Tuning a minibinder for NusG

The target is the transcription termination/antitermination protein NusG from Methylocystis.

Target sequence: MAERWYVVECFEGKDREVYGRLAALGFEVWRPVLKVRSASRWEGRPLEAKQRRSRYVAIFGRYLFIRVDMSDSVYSAIKEQPGVDAWLCFAGSDEPATVPDALILHYRQLRLDRADVSIVFTKGDVVRALQGPFATFQGVVSRVDSRGVLCVEMSIFGRPTPIIFPVGHVELVEHGLRLPIGRDVKQRLQKRA

Starting binder: MTAEEKIFKYAKAASDPNVSEEEKMKAQQEAQEALASGEISQEELEELVEKNPENPFMAGLYMMALIAMGGSKKAQEARQILIEEARQ

Predicted complex (target, then binder):
Amino acid sequence: MAERWYVVECFEGKDREVYGRLAALGFEVWRPVLKVRSASRWEGRPLEAKQRRSRYVAIFGRYLFIRVDMSDSVYSAIKEQPGVDAWLCFAGSDEPATVPDALILHYRQLRLDRADVSIVFTKGDVVRALQGPFATFQGVVSRVDSRGVLCVEMSIFGRPTPIIFPVGHVELVEHGLRLPIGRDVKQRLQKRA
Amino acid sequence: MTAEEKIFKYAKAASDPNVSEEEKMKAQQEAQEALASGEISQEELEELVEKNPENPFMAGLYMMALIAMGGSKKAQEARQILIEEARQ
């Protein structure tokens, strides 16, 4: 039997913890991250270098890659770990899907530009990825982070797939819905009993 | 056109700066539909990726198929129910 790469889905917010636990148990696990630095300017003001924070963003969010020689015992041992939701399968399959070694190697060798740009996107904008593992795919911005990343929902057959992009890694395709300003003003002026 | 041909059409269009955004979106949708239809097996898709390891669009398509259309067994079953309800 040979080791293969597989994908484990964690509950939201648990990916870092599960990664650390699986690594501590001796599993070969990979959680690809990107170092993101806050913009050099924020709200029109320049930030000094020491004020610009760096953080690591998991490129695949709650998904982890794990290399195992798959068996029923390995399957269960990992599935039972706190914070693990499921092994991923292809559509129509009951068996955990493999990820080709060549694909993992390709992603590990990618050099991604750091994001260091002003935020120019709003929720609802349609964007296209310019680089990274999802280059050329389009999605809708669902959230904009003040520290230089976007959450983009890839709406494929009704399933939103949240992907995190540094703002410099996408381009605008189409503007999103704009909220009526007058409605906001009326809501603020309304008084409750 | 076969599922394999639709997938290669997308990968080629995605890398071509002369292809309009509308055409790229249509090709992407066709490739996603081909993946969702089950016309191409996991093994066939793996072979396509292995034969084209430097093509980022092929790699991205594989990961989108796994994450967006696959998922856990429970998530797949829920999505299929919603799809069938929408067809009625």
């Amino acid at each position: 039997m040979a080791e293969r790469w597989y994908v484990v889905e964690c509950f939201e917010g648990k990916d870092r913890e599960v990664y650390g636990r699986l690594a501590a148990l001796g599993f070969e696990v990979w959680r690809p991250v990107l170092k993101v630095r806050s913009a050099s300017r924020w709200e029109g003001r320049p930030l000094e270098a020491k004020q610009r924070r760096s953080r690591y963003v998991a490129i695949f969010g709650r998904y982890l890659f794990i290399r195992v020689d798959m068996s029923d015992s390995v399957y269960s041992a990992i599935k039972e770990q706190p914070g693990v939701d499921a092994w991923l399968c292809f559509a129509g399959s009951d068996e955990p899907a493999t990820v080709p070694d060549a694909l993992i190697l390709h992603y590990r060798q990618l050099r991604l530009d750091r994001a260091d740009v002003s935020i120019v996107f709003t929720k609802g904008d349609v964007v296209r990825a310019l680089q990274g593992p999802f280059a050329t795919f389009q999605g809708v911005v669902s959230r904009v982070d003040s520290r230089g990343v976007l959450c983009v929902e890839m709406s494929i057959f009704g399933r939103p797939t949240p992907i995190i992009f540094p703002v410099g890694h996408v381009e605008l395709v189409e503007h999103g819905l704009r909220l009526p300003i007058g409605r906001d003003v009326k809501q603020r002026l309304q008084k409750r009993a | 056109m076969t599922a394999e041909e639709k997938i290669f059409k997308y990968a080629k269009a995605a890398s071509d700066p002369n292809v309009s955004e509308e055409e790229k979106m249509k090709a992407q949708q066709e490739a996603q539909e081909a993946l969702a239809s089950g016309e191409i097996s996991q093994e066939e898709l793996e072979e396509l990726v292995e034969k084209n390891p430097e093509n980022p669009f092929m790699a991205g398509l594989y990961m989108m198929a796994l994450i967006a259309m696959g998922g856990s067994k429970k998530a797949q079953e829920a999505r299929q129910i919603l799809i069938e309800e929408a067809r009625q």

All structures and binding outcomes here are computed predictions, with no experiments behind them.

Round 1. Would the E54K variant be preferred over the starting design? Prediction: No, neither binds better. The binder's E54 sits in a loop and only grazes the target's H106, and lysine finds no lasting partner. A position this peripheral seems to tolerate a charge reversal. The starting design remains the running best.

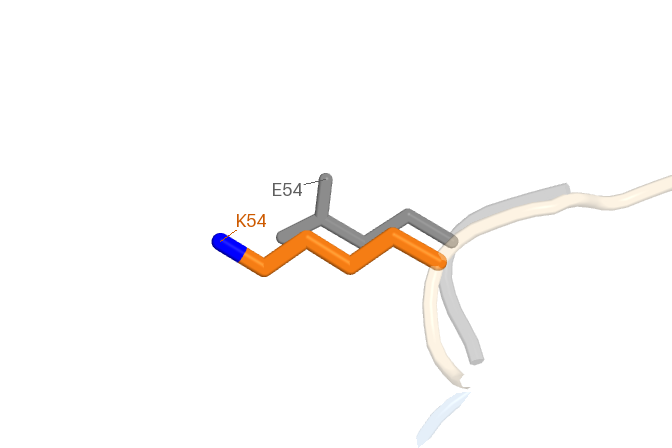
E54K, with no target residue near enough to draw; close-ups show the old side chain in gray, the new in orange and target residues in blue. Only one of the repeated predictions is pictured each time, with dashes for its possible hydrogen bonds; only those that persist from model to model count as bonds in the text.

Round 2. True or false: with E46H, predicted binding falls below the running best. Prediction: False, it binds better. On the binder's helix 3, E46 hydrogen-bonds to the target's T98 and rests against P100. Histidine does both and also lies against T98, so its flat ring may fit this surface more closely. E46H is carried forward.

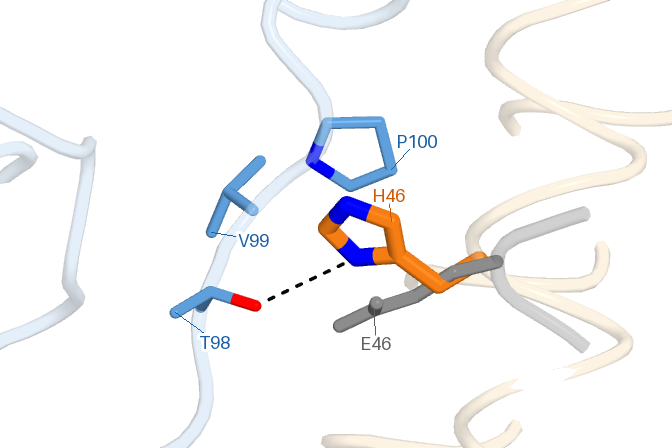
E46H beside target residues T98, V99 and P100.

Round 3. Is L66E likely to hurt the interaction? Prediction: Yes, severely. The binder's L66, on helix 4, nestles among the target's L88, F90 and A97. With glutamate, no reliable binding arrangement emerges, probably because burying a charge among nonpolar groups is costly.

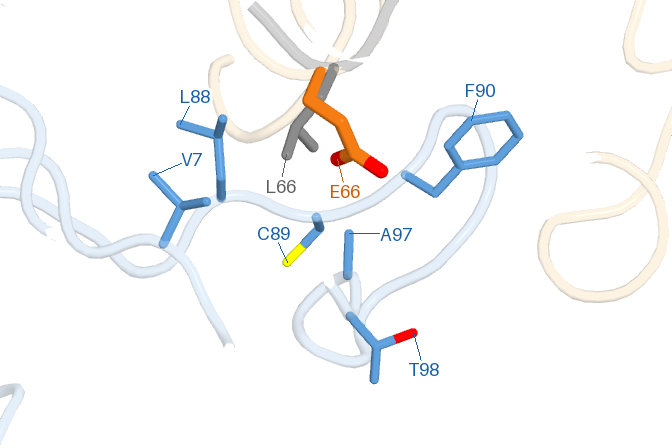
L66E with target residues V7, L88, C89, F90, A97 and T98.

Round 4. What does L66I do to binding? Prediction: It weakens it. Isoleucine still reaches the target's L88 but loses F90 and A97. It is as greasy as leucine but branches closer to the backbone, which suggests that shape matters here too. L66 stays.

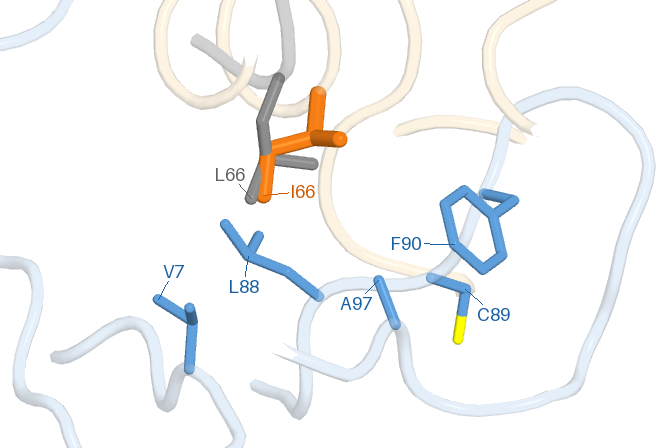
L66I with target residues V7, L88, C89, F90 and A97.

Round 5. Would A65F be preferred over the running best? Prediction: No, they bind about equally. The binder's A65, on helix 4, already touches the target's F157, and the larger ring finds no new partner. Binder A68 also loses its backbone hydrogen bond to target R159. The swap is not kept.

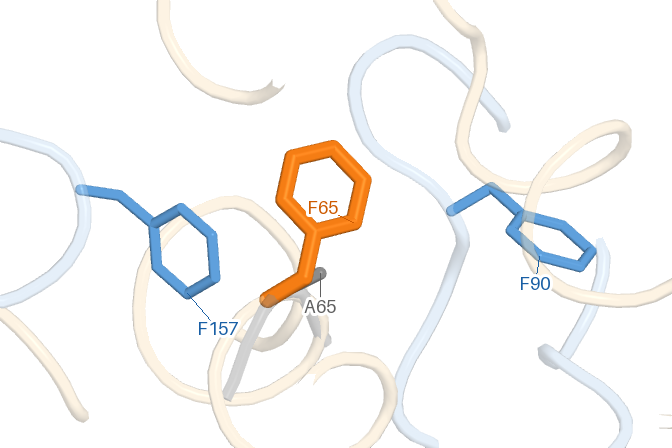
A65F near target residues F90 and F157.

Round 6. True or false: M63L lowers predicted binding. Prediction: False, it improves it. The binder's M63, on helix 4, contacts the target's F65, L103 and Y107. Leucine trades Y107 for F60, and binder Q42 gains a hydrogen bond to the backbone of target A91. A compact, less flexible side chain may suit this aromatic pocket. M63L joins E46H in the running best.

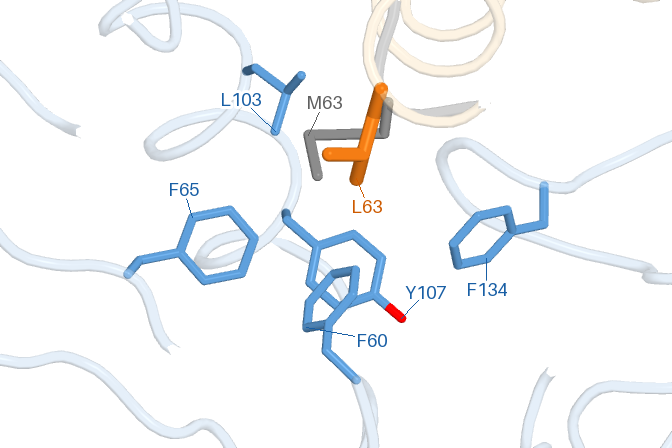
M63L among target residues F60, F65, L103, Y107 and F134.

Round 7. Should we expect I83R to hurt the interaction? Prediction: No, it probably stays the same. The binder's I83, on helix 5, just brushes the target's R159. Arginine puts a like charge nearby, but flexible side chains at the rim may ease that repulsion in water. The running best is unchanged.

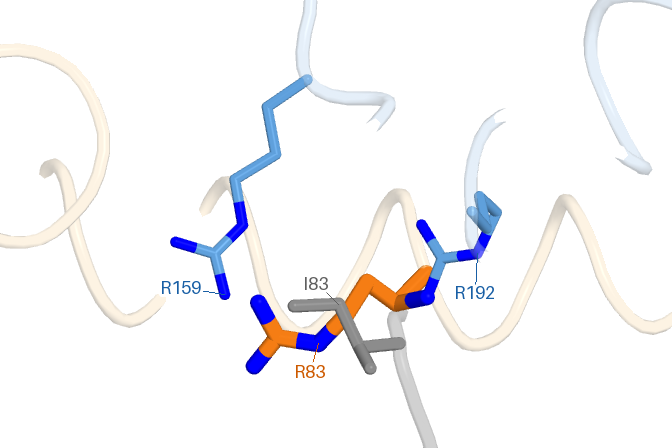
I83R near target residues R159 and R192, with the old binder laid onto the new pose.

Round 8. What does L66I do now that the binder carries M63L? Prediction: It weakens binding again. Isoleucine holds the target's L88 and A97 this time but still misses F90. In both backgrounds leucine appears the better fit, and it stays.

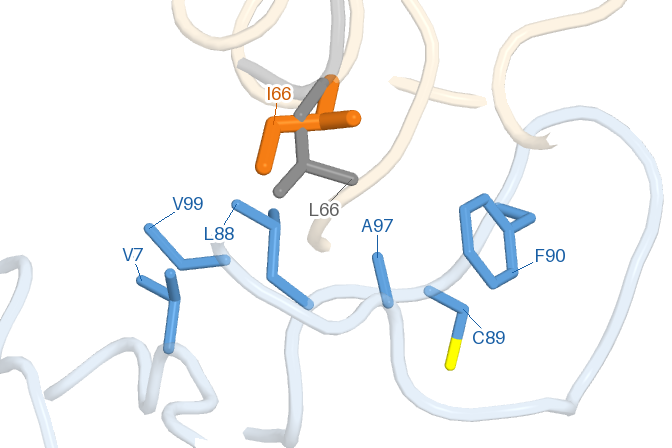
L66I with target residues V7, L88, C89, F90, A97 and V99.

Round 9. Would Q28M be preferred over the running best? Prediction: No, the running best binds better. On the binder's helix 2, Q28 hydrogen-bonds to the target's T136 and leans against F137. Methionine preserves the F137 contact but has no amide for that bond, a likely reason for the decline.

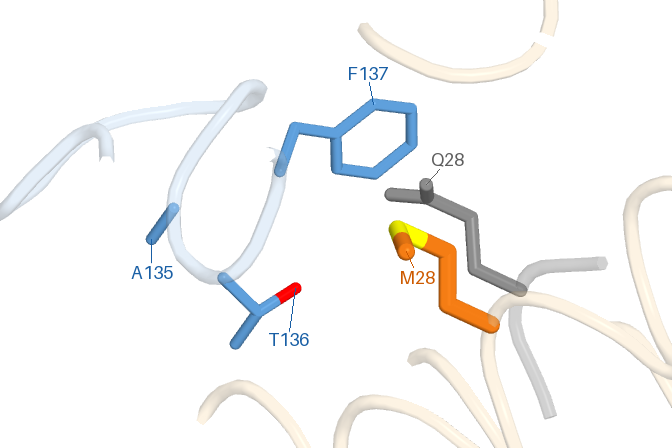
Q28M beside target residues A135, T136 and F137.

Round 10. True or false: Q28E leaves predicted binding below the running best. Prediction: True, far below. No dependable pose is found. Glutamate has nearly glutamine's shape, but it cannot donate a hydrogen bond to the target's T136 and would bring a charge against F137. Both swaps point to a preference for the neutral amide, so Q28 stays.

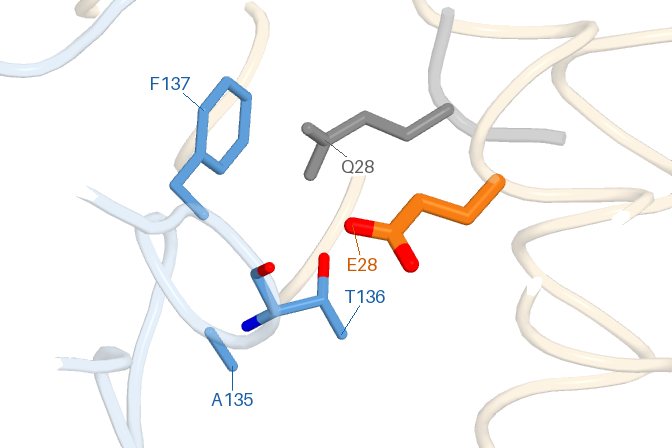
Q28E by target residues A135, T136 and F137, with the variant laid onto the earlier design's pose.

Round 11. Is H46K likely to hurt the interaction? Prediction: Yes, badly. Lysine keeps the hydrogen bond to the target's T98 but loses P100. Farther off, binder Y10 and E21 lose their links to target T136 and R128. Glutamate, histidine and lysine all bond to T98, so the fit against P100 may be what separates them. H46 is retained.

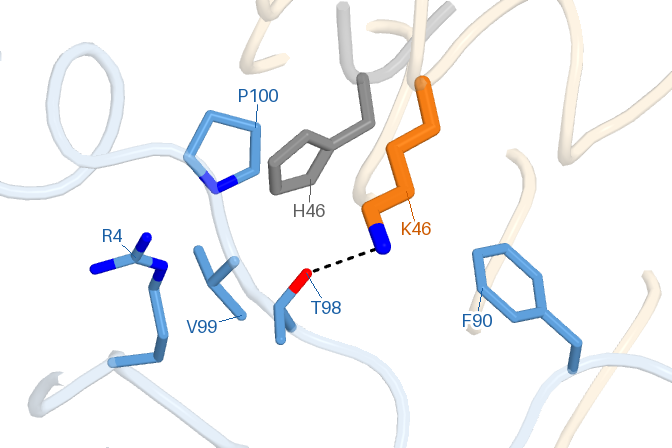
H46K with target residues R4, F90, T98, V99 and P100.

Round 12. What does Y10Q do to binding? Prediction: It weakens it. The binder's Y10, on helix 1, hydrogen-bonds to the target's T136, while the shorter glutamine makes no stable contact. Binder Q28 loses its bond to T136 too, so tyrosine may help organize this corner. Y10 stays.

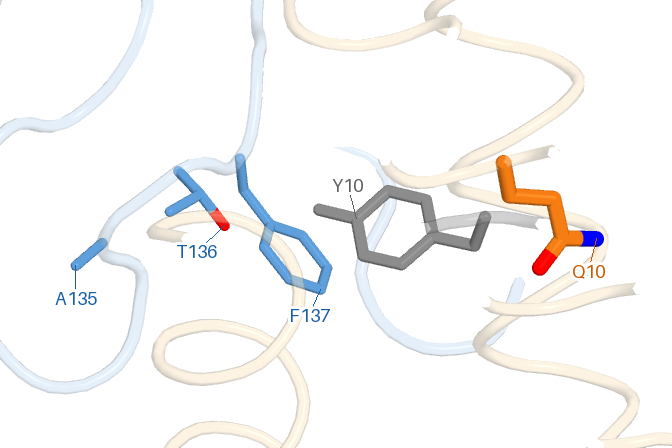
Y10Q near target residues A135, T136 and F137.

Round 13. Would M69Q be preferred over the running best? Prediction: No, it binds less well. At the end of the binder's helix 4, both side chains touch the target's F157, while binder E50 loses target P100 in the variant. The contacts explain little, though a polar amide may be a poorer neighbor for the ring.

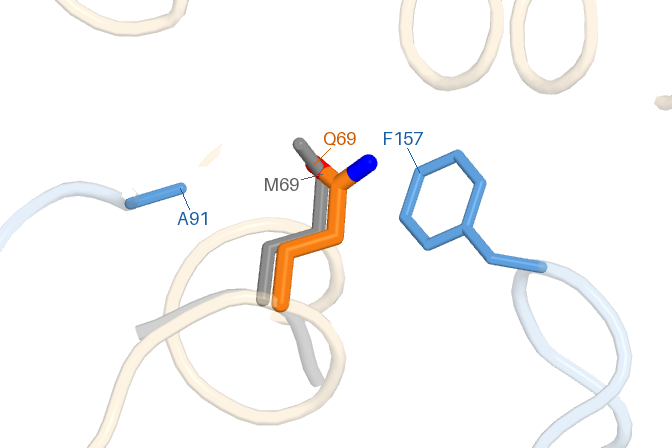
M69Q with target residues A91 and F157.

Round 14. True or false: Q42A reduces predicted binding. Prediction: True, sharply. The binder's Q42, on helix 3, lies against the target's F90 and hydrogen-bonds to the A91 backbone. Alanine keeps only F90, and the binder shifts, losing distant contacts with target T136, R128 and F157. Alanine may be too short to anchor this edge, and Q42 stays.

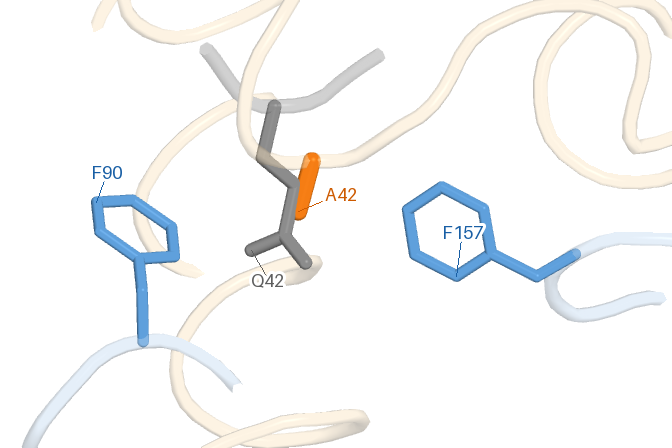
Q42A with target residues F90 and F157, with the old binder laid onto the new pose.

Round 15. Is E50Q likely to hurt the interaction? Prediction: Yes, it likely does. The binder's E50, on helix 3, rests against the target's P100, whereas glutamine has no consistent partner. The pose moves, and binder H46 also leaves P100. Why removing the charge does this is unclear from the contacts. E50 is kept.

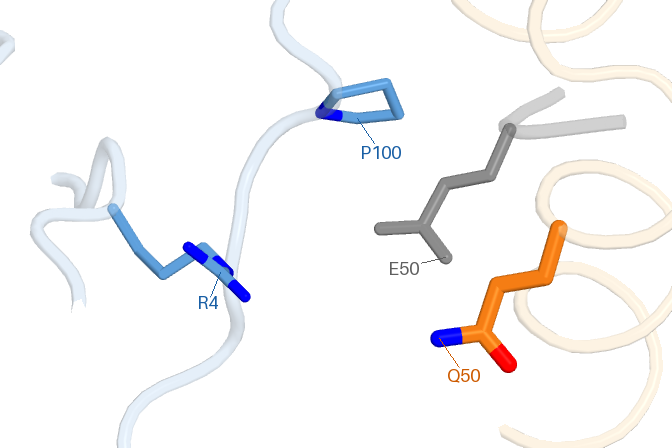
E50Q near target residues R4 and P100.

Round 16. What does V49Q do to binding? Prediction: It weakens it. The binder's V49, also on helix 3, sits against the target's P100, but glutamine only skims L103. The binder shifts and its H46 loses the hydrogen bond to target T98. A compact nonpolar group seems better matched to the proline, so V49 stays.

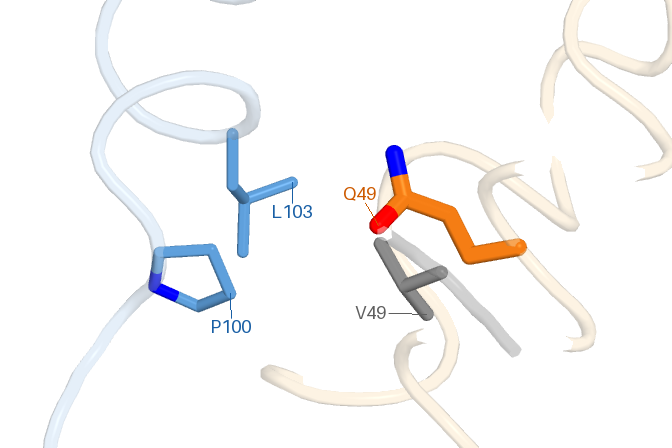
V49Q beside target residues P100 and L103.

Round 17. Would Q32E+A59I+A68K be preferred over the running best? Prediction: No, it binds far less well. On the binder's helix 2, Q32 contacts the target's I156 and F157 and hydrogen-bonds to the F157 backbone; glutamate loses all of this. On helix 4, isoleucine extends position 59 from target L103 to F60, F65, Y107 and P133, while lysine at 68 trades I156 for F157. New charges beside a nonpolar patch are a plausible cause, but no swap is isolated. None is carried forward.

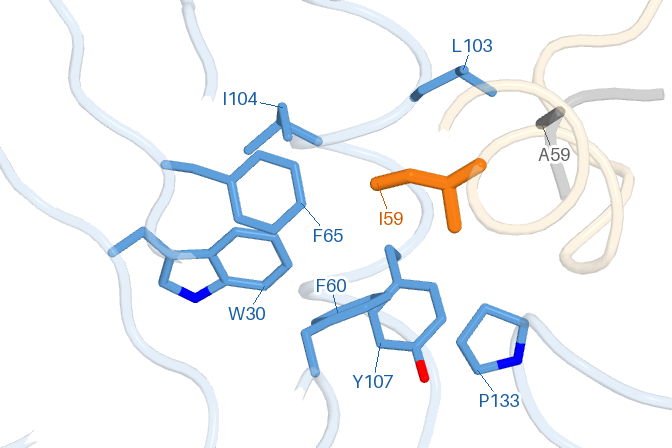
A59I, one of this round's swaps, with target residues W30, F60, F65, L103, I104, Y107 and P133.

Round 18. True or false: with E33D+Q42L+A59I, predicted binding drops below the running best. Prediction: False, it binds far better. Position 33, on the binder's helix 2, has no lasting target contact before or after. Leucine at 42 gives up the hydrogen bond but covers the target's F90 and A91, suggesting that reach matters more there than polarity. Isoleucine at 59 adds target H106 and Y107 to L103, and binder G70 gains a backbone hydrogen bond with target C89. Broader nonpolar contact may explain the gain, but no single swap can take credit, especially as A59I also appears in round 17. All three are kept.

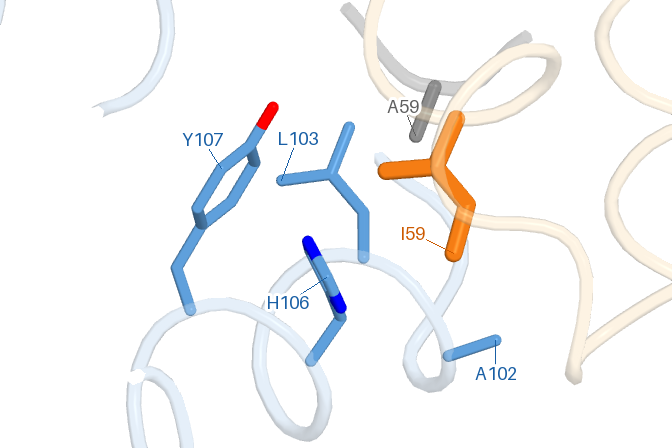
A59I, one of this round's swaps, with target residues A102, L103, H106 and Y107.

The overall best design carries E33D+Q42L+E46H+A59I+M63L. It is predicted to bind far better than the starting design, with a confidently modelled interface.

Final binder: MTAEEKIFKYAKAASDPNVSEEEKMKAQQEAQDALASGEISLEELHELVEKNPENPFMIGLYLMALIAMGGSKKAQEARQILIEEARQ

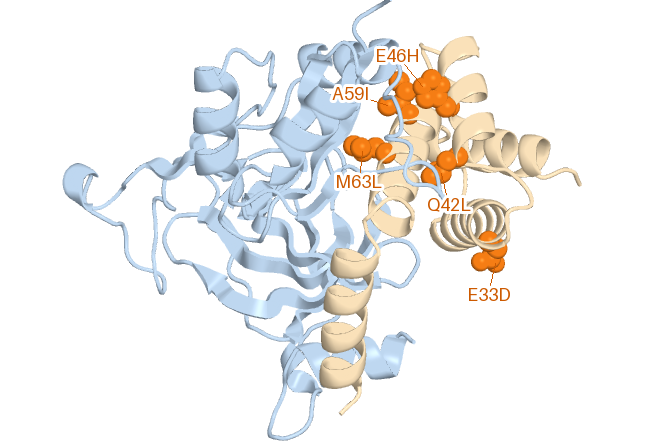
The whole final complex, with the target in pale blue, the binder in pale orange and side chains that differ from the start as orange spheres.

So what does this target want? The predictions favor a nonpolar, closely fitted helix 4. Leucine at binder position 63 suits the pocket around target F60 and F65, and leucine at 66 suits L88 and A97. Binder I59 covers target L103, H106 and Y107, though it is never tested alone. Binder M64, A65 and A68 meet the target's patch of F134, F137, I156 and F157, and methionine is preferred to glutamine at nearby 69.

On helix 3, the predictions favor a side chain at 42 long enough to reach target F90 and A91, with leucine in the best design. They also favor histidine at 46 against target T98 and P100, flanked by V49 and E50. Around target T136, they favor the binder's neutral Q28 and its Y10, although Y10 has no steady contact in the final model.

The swaps to avoid, by these predictions, are glutamate at 28 or 66, isoleucine at 66, lysine at 46, alanine at 42, methionine at 28 and glutamine at 10, 49, 50 or 69. The Q32E+A68K pair is also suspect. Positive charges at the binder's outlying positions 54 and 83, or extra bulk at 65, make little predicted difference.